Biochemist: The target is hydroxymethylpyrimidine pyrophosphatase: MAVLVASDLDRTLIYSAGALALTMPDARAPRLLCVEVHENRPLSYLTETAAQLLTELGDASVFVPTTTRTRKQYERINLPGPAPRYAICANGGHLLVDGVSDADWHGRVLTRLADECAPLDEVRAYLTEHADPVWLRKQRVAEDLFAYLVVERALLPEDWVKSLAVWAENRGWTVSLQGRKIYAVPKPLTKSAAVREVARRTGAELTLAAGDSLLDADLLLAADRGWRPGHGELADAGWAGPAITALPERGVLAGERILREFLKAARKGS

The binder is a nanobody, numbered sequentially along its chain, which starts as: QVQLQESGGGLVQPGGSLRLSCAASGTDFTLRPDGWYRQAPGKERELVASIKFSGRTEYAESVEGRFTISRDNVKNTLYLQMNSLKPEDTAMYYCRDRFSDSWGQGTQVTVSS

Backbone model:
Amino acid sequence: MAVLVASDLDRTLIYSAGALALTMPDARAPRLLCVEVHENRPLSYLTETAAQLLTELGDASVFVPTTTRTRKQYERINLPGPAPRYAICANGGHLLVDGVSDADWHGRVLTRLADECAPLDEVRAYLTEHADPVWLRKQRVAEDLFAYLVVERALLPEDWVKSLAVWAENRGWTVSLQGRKIYAVPKPLTKSAAVREVARRTGAELTLAAGDSLLDADLLLAADRGWRPGHGELADAGWAGPAITALPERGVLAGERILREFLKAARKGS
Amino acid sequence: QVQLQESGGGLVQPGGSLRLSCAASGTDFTLRPDGWYRQAPGKERELVASIKFSGRTEYAESVEGRFTISRDNVKNTLYLQMNSLKPEDTAMYYCRDRFSDSWGQGTQVTVSS
């Protein structure tokens, strides 16, 4: 009987240098482990304690990274501990089984998107027309499933993301701001749908989840227990739910705390 | 209140053709029209044609084969090509955004010999 642990990665378990939030005196700063290098640059970190906890969690549960990252972006991450058998990329668009995307799952996703939301190229055209080069740095398409913008946060008008969300809502799309990225994602493309499929395949009777952004809300609500850090879109909104613990910790130490809570709950539920 | 705006109606002889268009008026880009309805005097409003996000279409039996619904997703404009028009097609034609349950003001189509 497996305990399933489905967790977002960026700003939940792993952190860029800018997201670390090391506010303690230098003498008490944690030792950091780099888990992502790209083009000779270190991109993502967790604490050495978090690495130990994640290794233990991988032995105590079915740990499932559950990320908006594309498959290529996910593959850059070298997580400590046993390699997860299941991983969810592209916000649920790809279910990796031993590193290989499950074609049946992906086909079911494509069918549902075609029926339930406006086509990707309609959203792309809107973004191209309405995003301002003053703050826009990149416009990207992820896995032919959704789009995101890389932006200069300091220059981004406060209401622009809200206006985009209103436009997108009527087209079956959700908008989420995570760090310096604005995601536009089809509503039927969810982390919870993919995690539910893994739970079915593994026979898991207990599901634990963590995440920091609007795109994690469906997963957190669907899980038996959830945790969100003290930072991110959900924390900024004061978002809450009955089985969801709002942690006070911010930055990389929130990731460590989430892993402690996962391990505690997984060992009690097994 | 922001509304959908229909155009392209008018007077036409039986057997003729018309093309209706529907777009959001003003600057309200949130509306997304996806269906045509019609209402003849003294009758209930009825679905004429709809188009799903996928591009799949549905038609009332009375118009199938004669009418074609289509949509320009980039311009956010809904169309109804009406061919082989009959006097029974005479009605006020409305476009609708089913997602927000928003309607246009209508455009009159009159088919008379």

Where is the site?

Structural biologist: It covers the target's helical residues A114 to E116, E122, A125, Y126, H130, V166, W167, N170 and R171, plus a loop from C117 to P119. All structures and binding effects here are predictions, not experimental findings.

Biochemist: What does L to F at position 31, in the binder's CDR1, do?

Structural biologist: The starting design has no reliable pose, so I cannot say what L31 touches. The variant ranks worse. It has no dependable placement either, leaving the result unexplained.

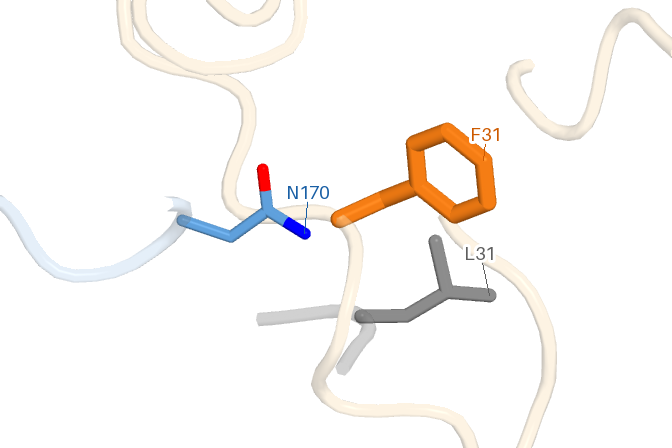
L to F at position 31 near target N170, with the old side chain gray, the new one orange and target residues blue. The close-ups each come from a single predicted structure, whose polar contacts are dashed; the description keeps to bonds found in a majority of the models.

Biochemist: What about F to W at position 29 in CDR1, with D to E at position 97 in CDR3?

Structural biologist: Neither original residue has contacts I can trust. The pair comes out behind in the prediction, so we keep the starting design. Both side chains grow, but with the pose still uncertain I cannot blame either.

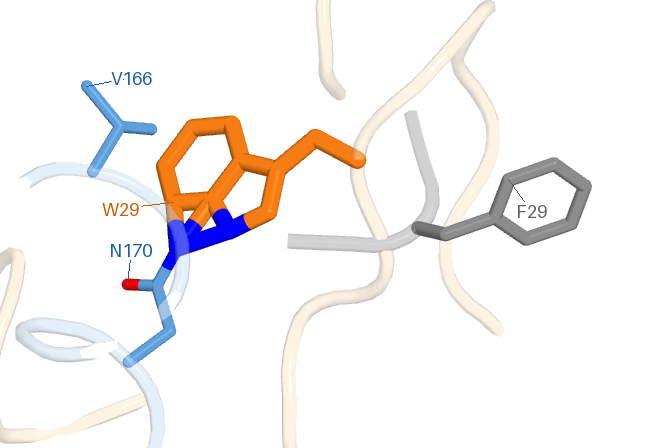
F to W at position 29 near target V166 and N170, with the old binder laid onto the new pose.

Biochemist: And F to H at position 99, in CDR3?

Structural biologist: F99 likewise has no established partner. This replacement is expected to enhance affinity, and the variant becomes the working design. A credible pose appears, with H99 resting against the target's N170. A smaller, more polar ring may suit that amide better than phenylalanine does.

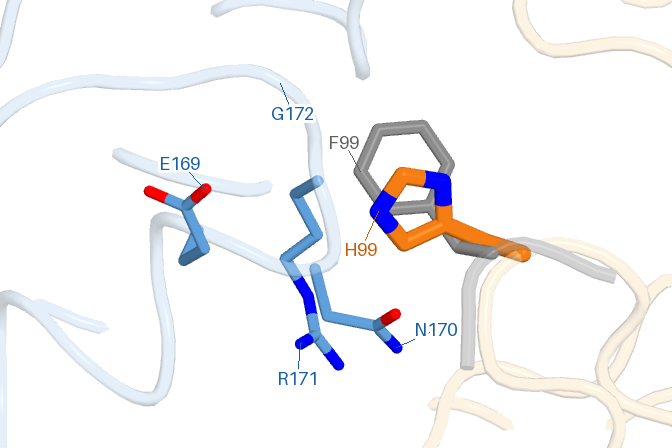
F to H at position 99, with target E169, N170, R171 and G172.

Biochemist: Suppose we now combine L to F at position 31 with S to L at position 100.

Structural biologist: In the working design, L31 makes a backbone hydrogen bond to the target's R171, and S100 grazes N170. The modelled interface deteriorates sharply, and the pose becomes uncertain. Phenylalanine was also unfavorable alone at 31, so I suspect its bulk, though the two replacements are not separated here.

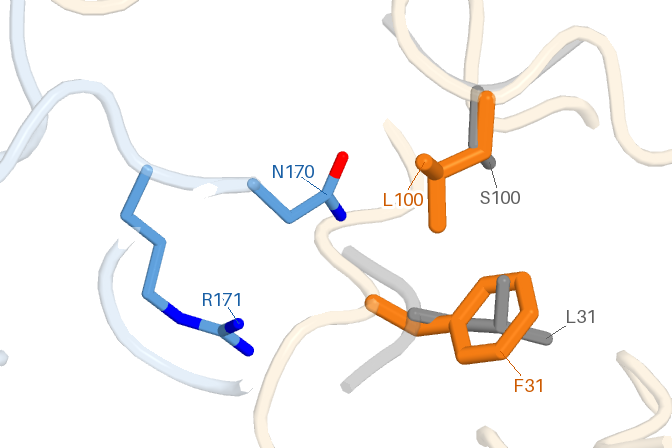
L to F at position 31 and S to L at position 100, laid onto the earlier pose near target N170 and R171.

Biochemist: How about F to H at position 29, together with L to F at position 31?

Structural biologist: F29 has backbone hydrogen bonding to the target's W167 and R171, and L31 to R171. Predicted affinity is much lower, with no trustworthy pose. A changed side chain can disturb backbone bonds by reshaping a loop, but with F31 present I cannot judge histidine itself.

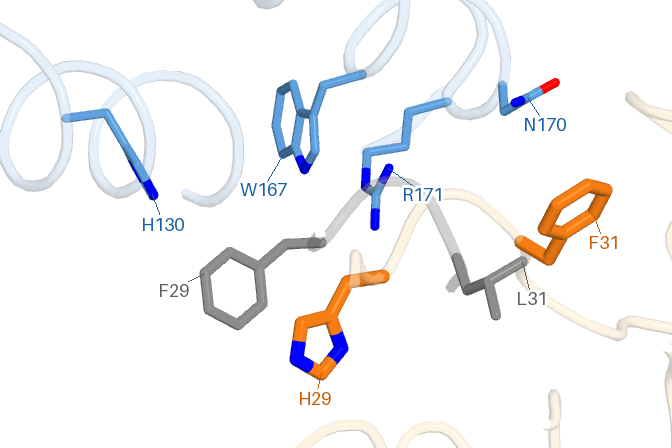
F to H at position 29 and L to F at position 31, with target H130, W167, N170 and R171.

Biochemist: What happens with R to Y at position 32 and H back to F at position 99?

Structural biologist: The binder's R32, in CDR1, forms a salt bridge with the target's E122. It lies against both E122 and R171, despite sharing the latter's charge. H99 leans on N170. This variant ranks far worse and cannot be placed reliably. It removes a charge pair and undoes the earlier gain, and either could matter.

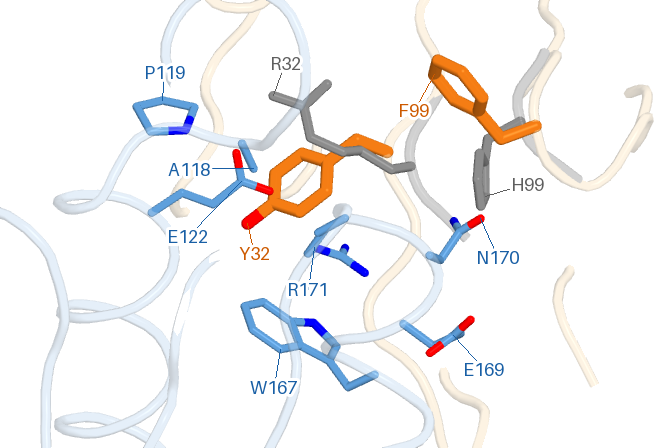
R to Y at position 32 and H to F at position 99, laid onto the earlier pose near target E122, N170 and R171.

Biochemist: And R to Y at position 32 alone?

Structural biologist: That replaces the same partner of E122 and R171 while keeping H99. It falls far behind in the prediction, again without a settled pose, so this replacement is damaging by itself. Neutral tyrosine would relieve repulsion from R171, but the salt bridge to E122 is apparently worth more.

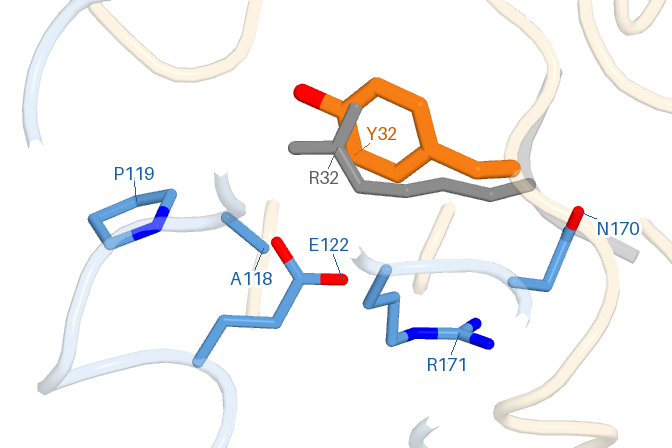
R to Y at position 32, laid onto the earlier pose near target A118, P119, E122 and R171.

Biochemist: What of L to N at position 31 with S to N at position 100?

Structural biologist: L31 has its backbone bond to R171, and S100 just brushes N170. The pair is expected to reduce affinity greatly, and no convincing pose remains. Asparagine offers hydrogen bonds, but perhaps the loop needs a nonpolar residue at 31 to hold its shape. The change at 100 could also contribute.

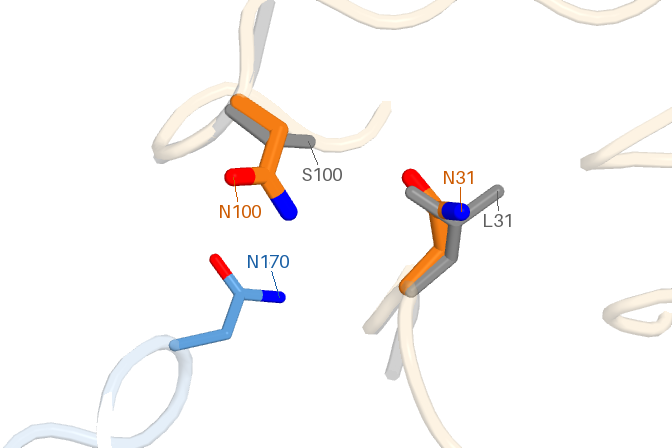
L to N at position 31 and S to N at position 100, laid onto the earlier pose near target N170.

Biochemist: How does T to A at position 30, in CDR1, fare?

Structural biologist: T30 sits against the target's V166 and W167, with backbone hydrogen bonding to N170 and R171. The modelled interface improves, and A30 joins H99 in the working design. Alanine keeps the backbone bonding and the V166 contact but gives up W167. A methyl group may fit this partly hydrophobic spot more easily than branched, polar threonine.

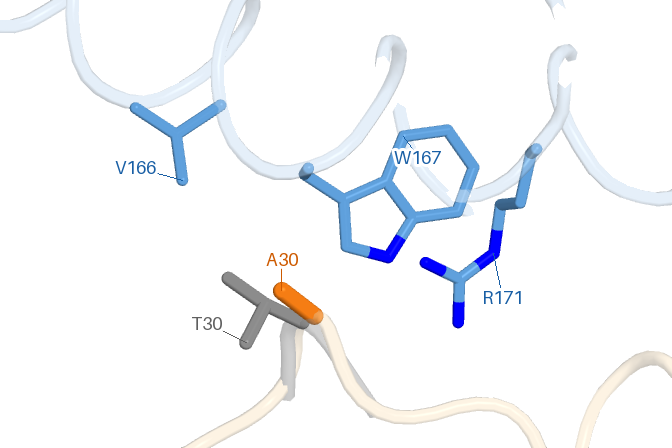
T to A at position 30, with target V166, W167 and R171.

Biochemist: Take L to I at position 31, with F to V at position 53 in CDR2.

Structural biologist: L31 still bonds to R171 through the backbone, while F53 nestles against the target's E116, C117, A118 and R171. The variant ranks far worse, and its placement is doubtful. Valine may be too short to cover that patch, although isoleucine's share is unknown.

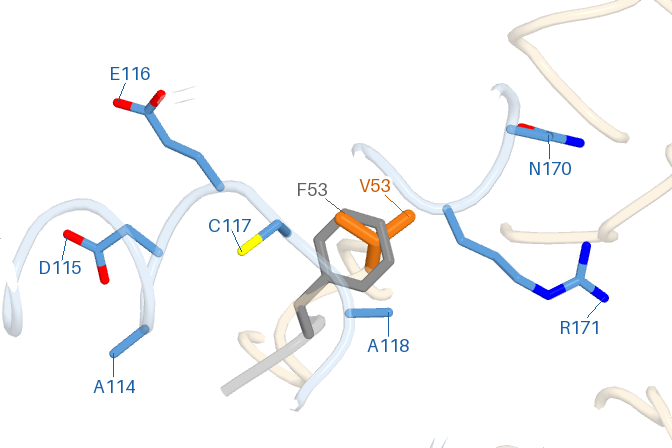
F to V at position 53, with target E116, C117, A118 and R171.

Biochemist: And F to K at position 53 by itself?

Structural biologist: The ring being replaced spans that same patch, E116 to A118 and R171. Predicted affinity drops steeply, and the model finds no dependable pose. Lysine might seem a match for E116, but it lacks a flat packing face and would put positive charge near R171.

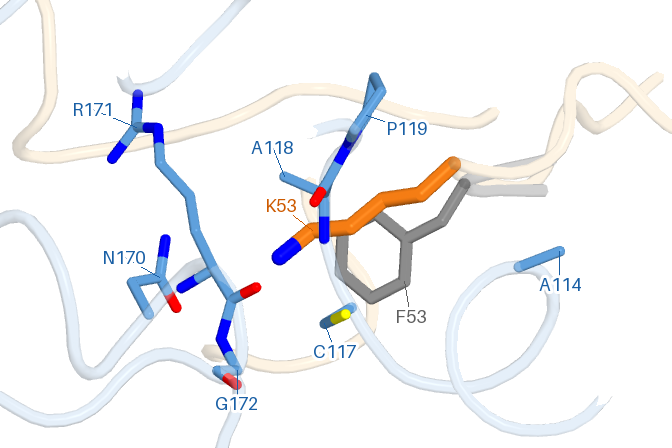
F to K at position 53, laid onto the earlier pose near target C117, A118 and R171.

Biochemist: What about F to R at position 29, with S to L at position 100?

Structural biologist: In the current working design, F29 only skims W167 and R171, and S100 skims N170. This pair comes out ahead in the prediction, and both are carried forward. R29 shows backbone hydrogen bonding to W167 and R171, and L100 packs against N170. Either closer contact could explain the gain. Since L100 is tolerated here, F31 looks the likelier problem in their earlier pairing.

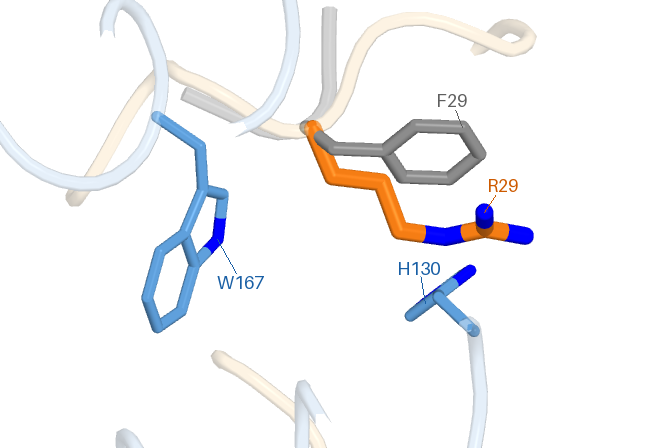
F to R at position 29, with target H130 and W167.

Biochemist: Consider F to I at position 53, with D to N at position 97.

Structural biologist: F53 covers E116 to A118 and R171, and D97 hydrogen-bonds to the target's N170. The modelled interface deteriorates badly, leaving no secure pose. Losing the ring fits the other results at 53, suggesting that hydrophobicity alone is insufficient. Removing the charge at 97 may also cost something.

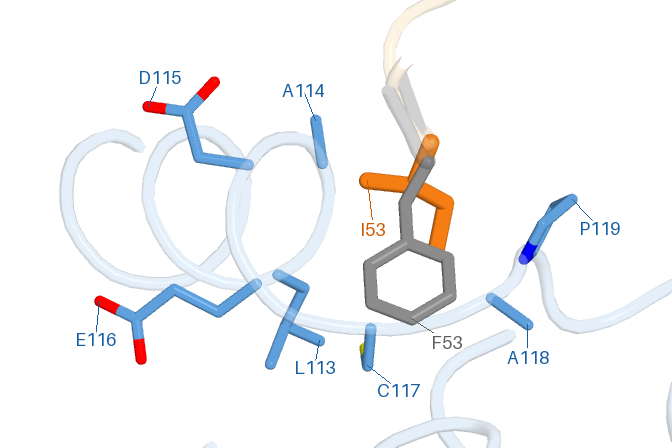
F to I at position 53, laid onto the earlier pose near target E116, C117 and A118.

Biochemist: And L to V at position 31, with H to G at position 99?

Structural biologist: L31 retains its backbone bond to R171, while H99 now hardly reaches N170. Predicted affinity is higher, so the working design takes both. V31 keeps the bond, and G99 has only a glancing contact with N170, so these contacts do not explain the gain. Smaller residues may let the loops settle, but neither can claim the credit alone.

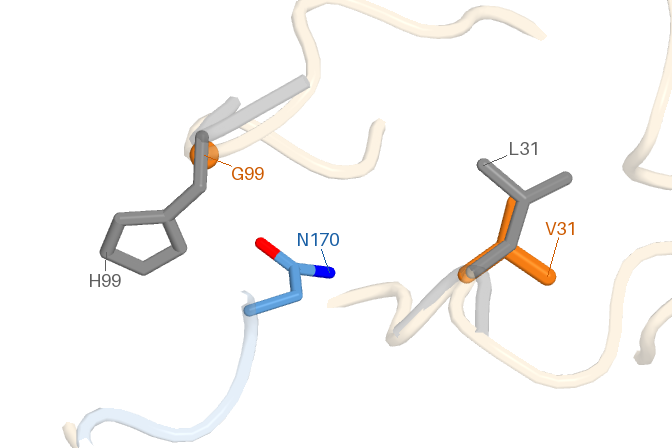
L to V at position 31 and H to G at position 99, with target N170.

Biochemist: Which design is best overall?

Structural biologist: That one, carrying R29, A30, V31, G99 and L100. It ranks far better than the start and has a confidently predicted interface. Its sequence is: QVQLQESGGGLVQPGGSLRLSCAASGTDRAVRPDGWYRQAPGKERELVASIKFSGRTEYAESVEGRFTISRDNVKNTLYLQMNSLKPEDTAMYYCRDRGLDSWGQGTQVTVSS

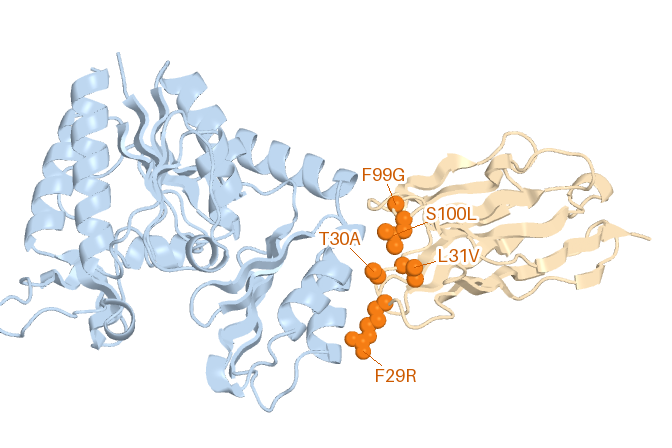
The final complex, with the target pale blue, the binder pale orange and side chains that differ from the start as orange spheres.

Biochemist: So what does this target want from a binder?

Structural biologist: The predictions favor a CDR1 with small nonpolar residues at 30 and 31, whose backbone bonding engages the target's N170 and R171. Binder A30 also meets V166, and R29 now lies against Y126 and H130. They favor arginine at 32 for the target's E122, and phenylalanine at 53 across E116 to A118 and R171. In CDR3, D97 and L100 meet N170, while 99 can be as small as glycine.

Other binder contacts are never varied. R56 forms a salt bridge with the target's D115, and S54 bonds backbone to backbone with A114. In the framework, R71 pairs with E122, N73 packs against it, and V74 touches A125.

The predictions argue against phenylalanine at 31, tyrosine at 32 and lysine at 53. Valine or isoleucine at 53, and asparagine or isoleucine at 31, also look risky, though they appear only alongside other replacements.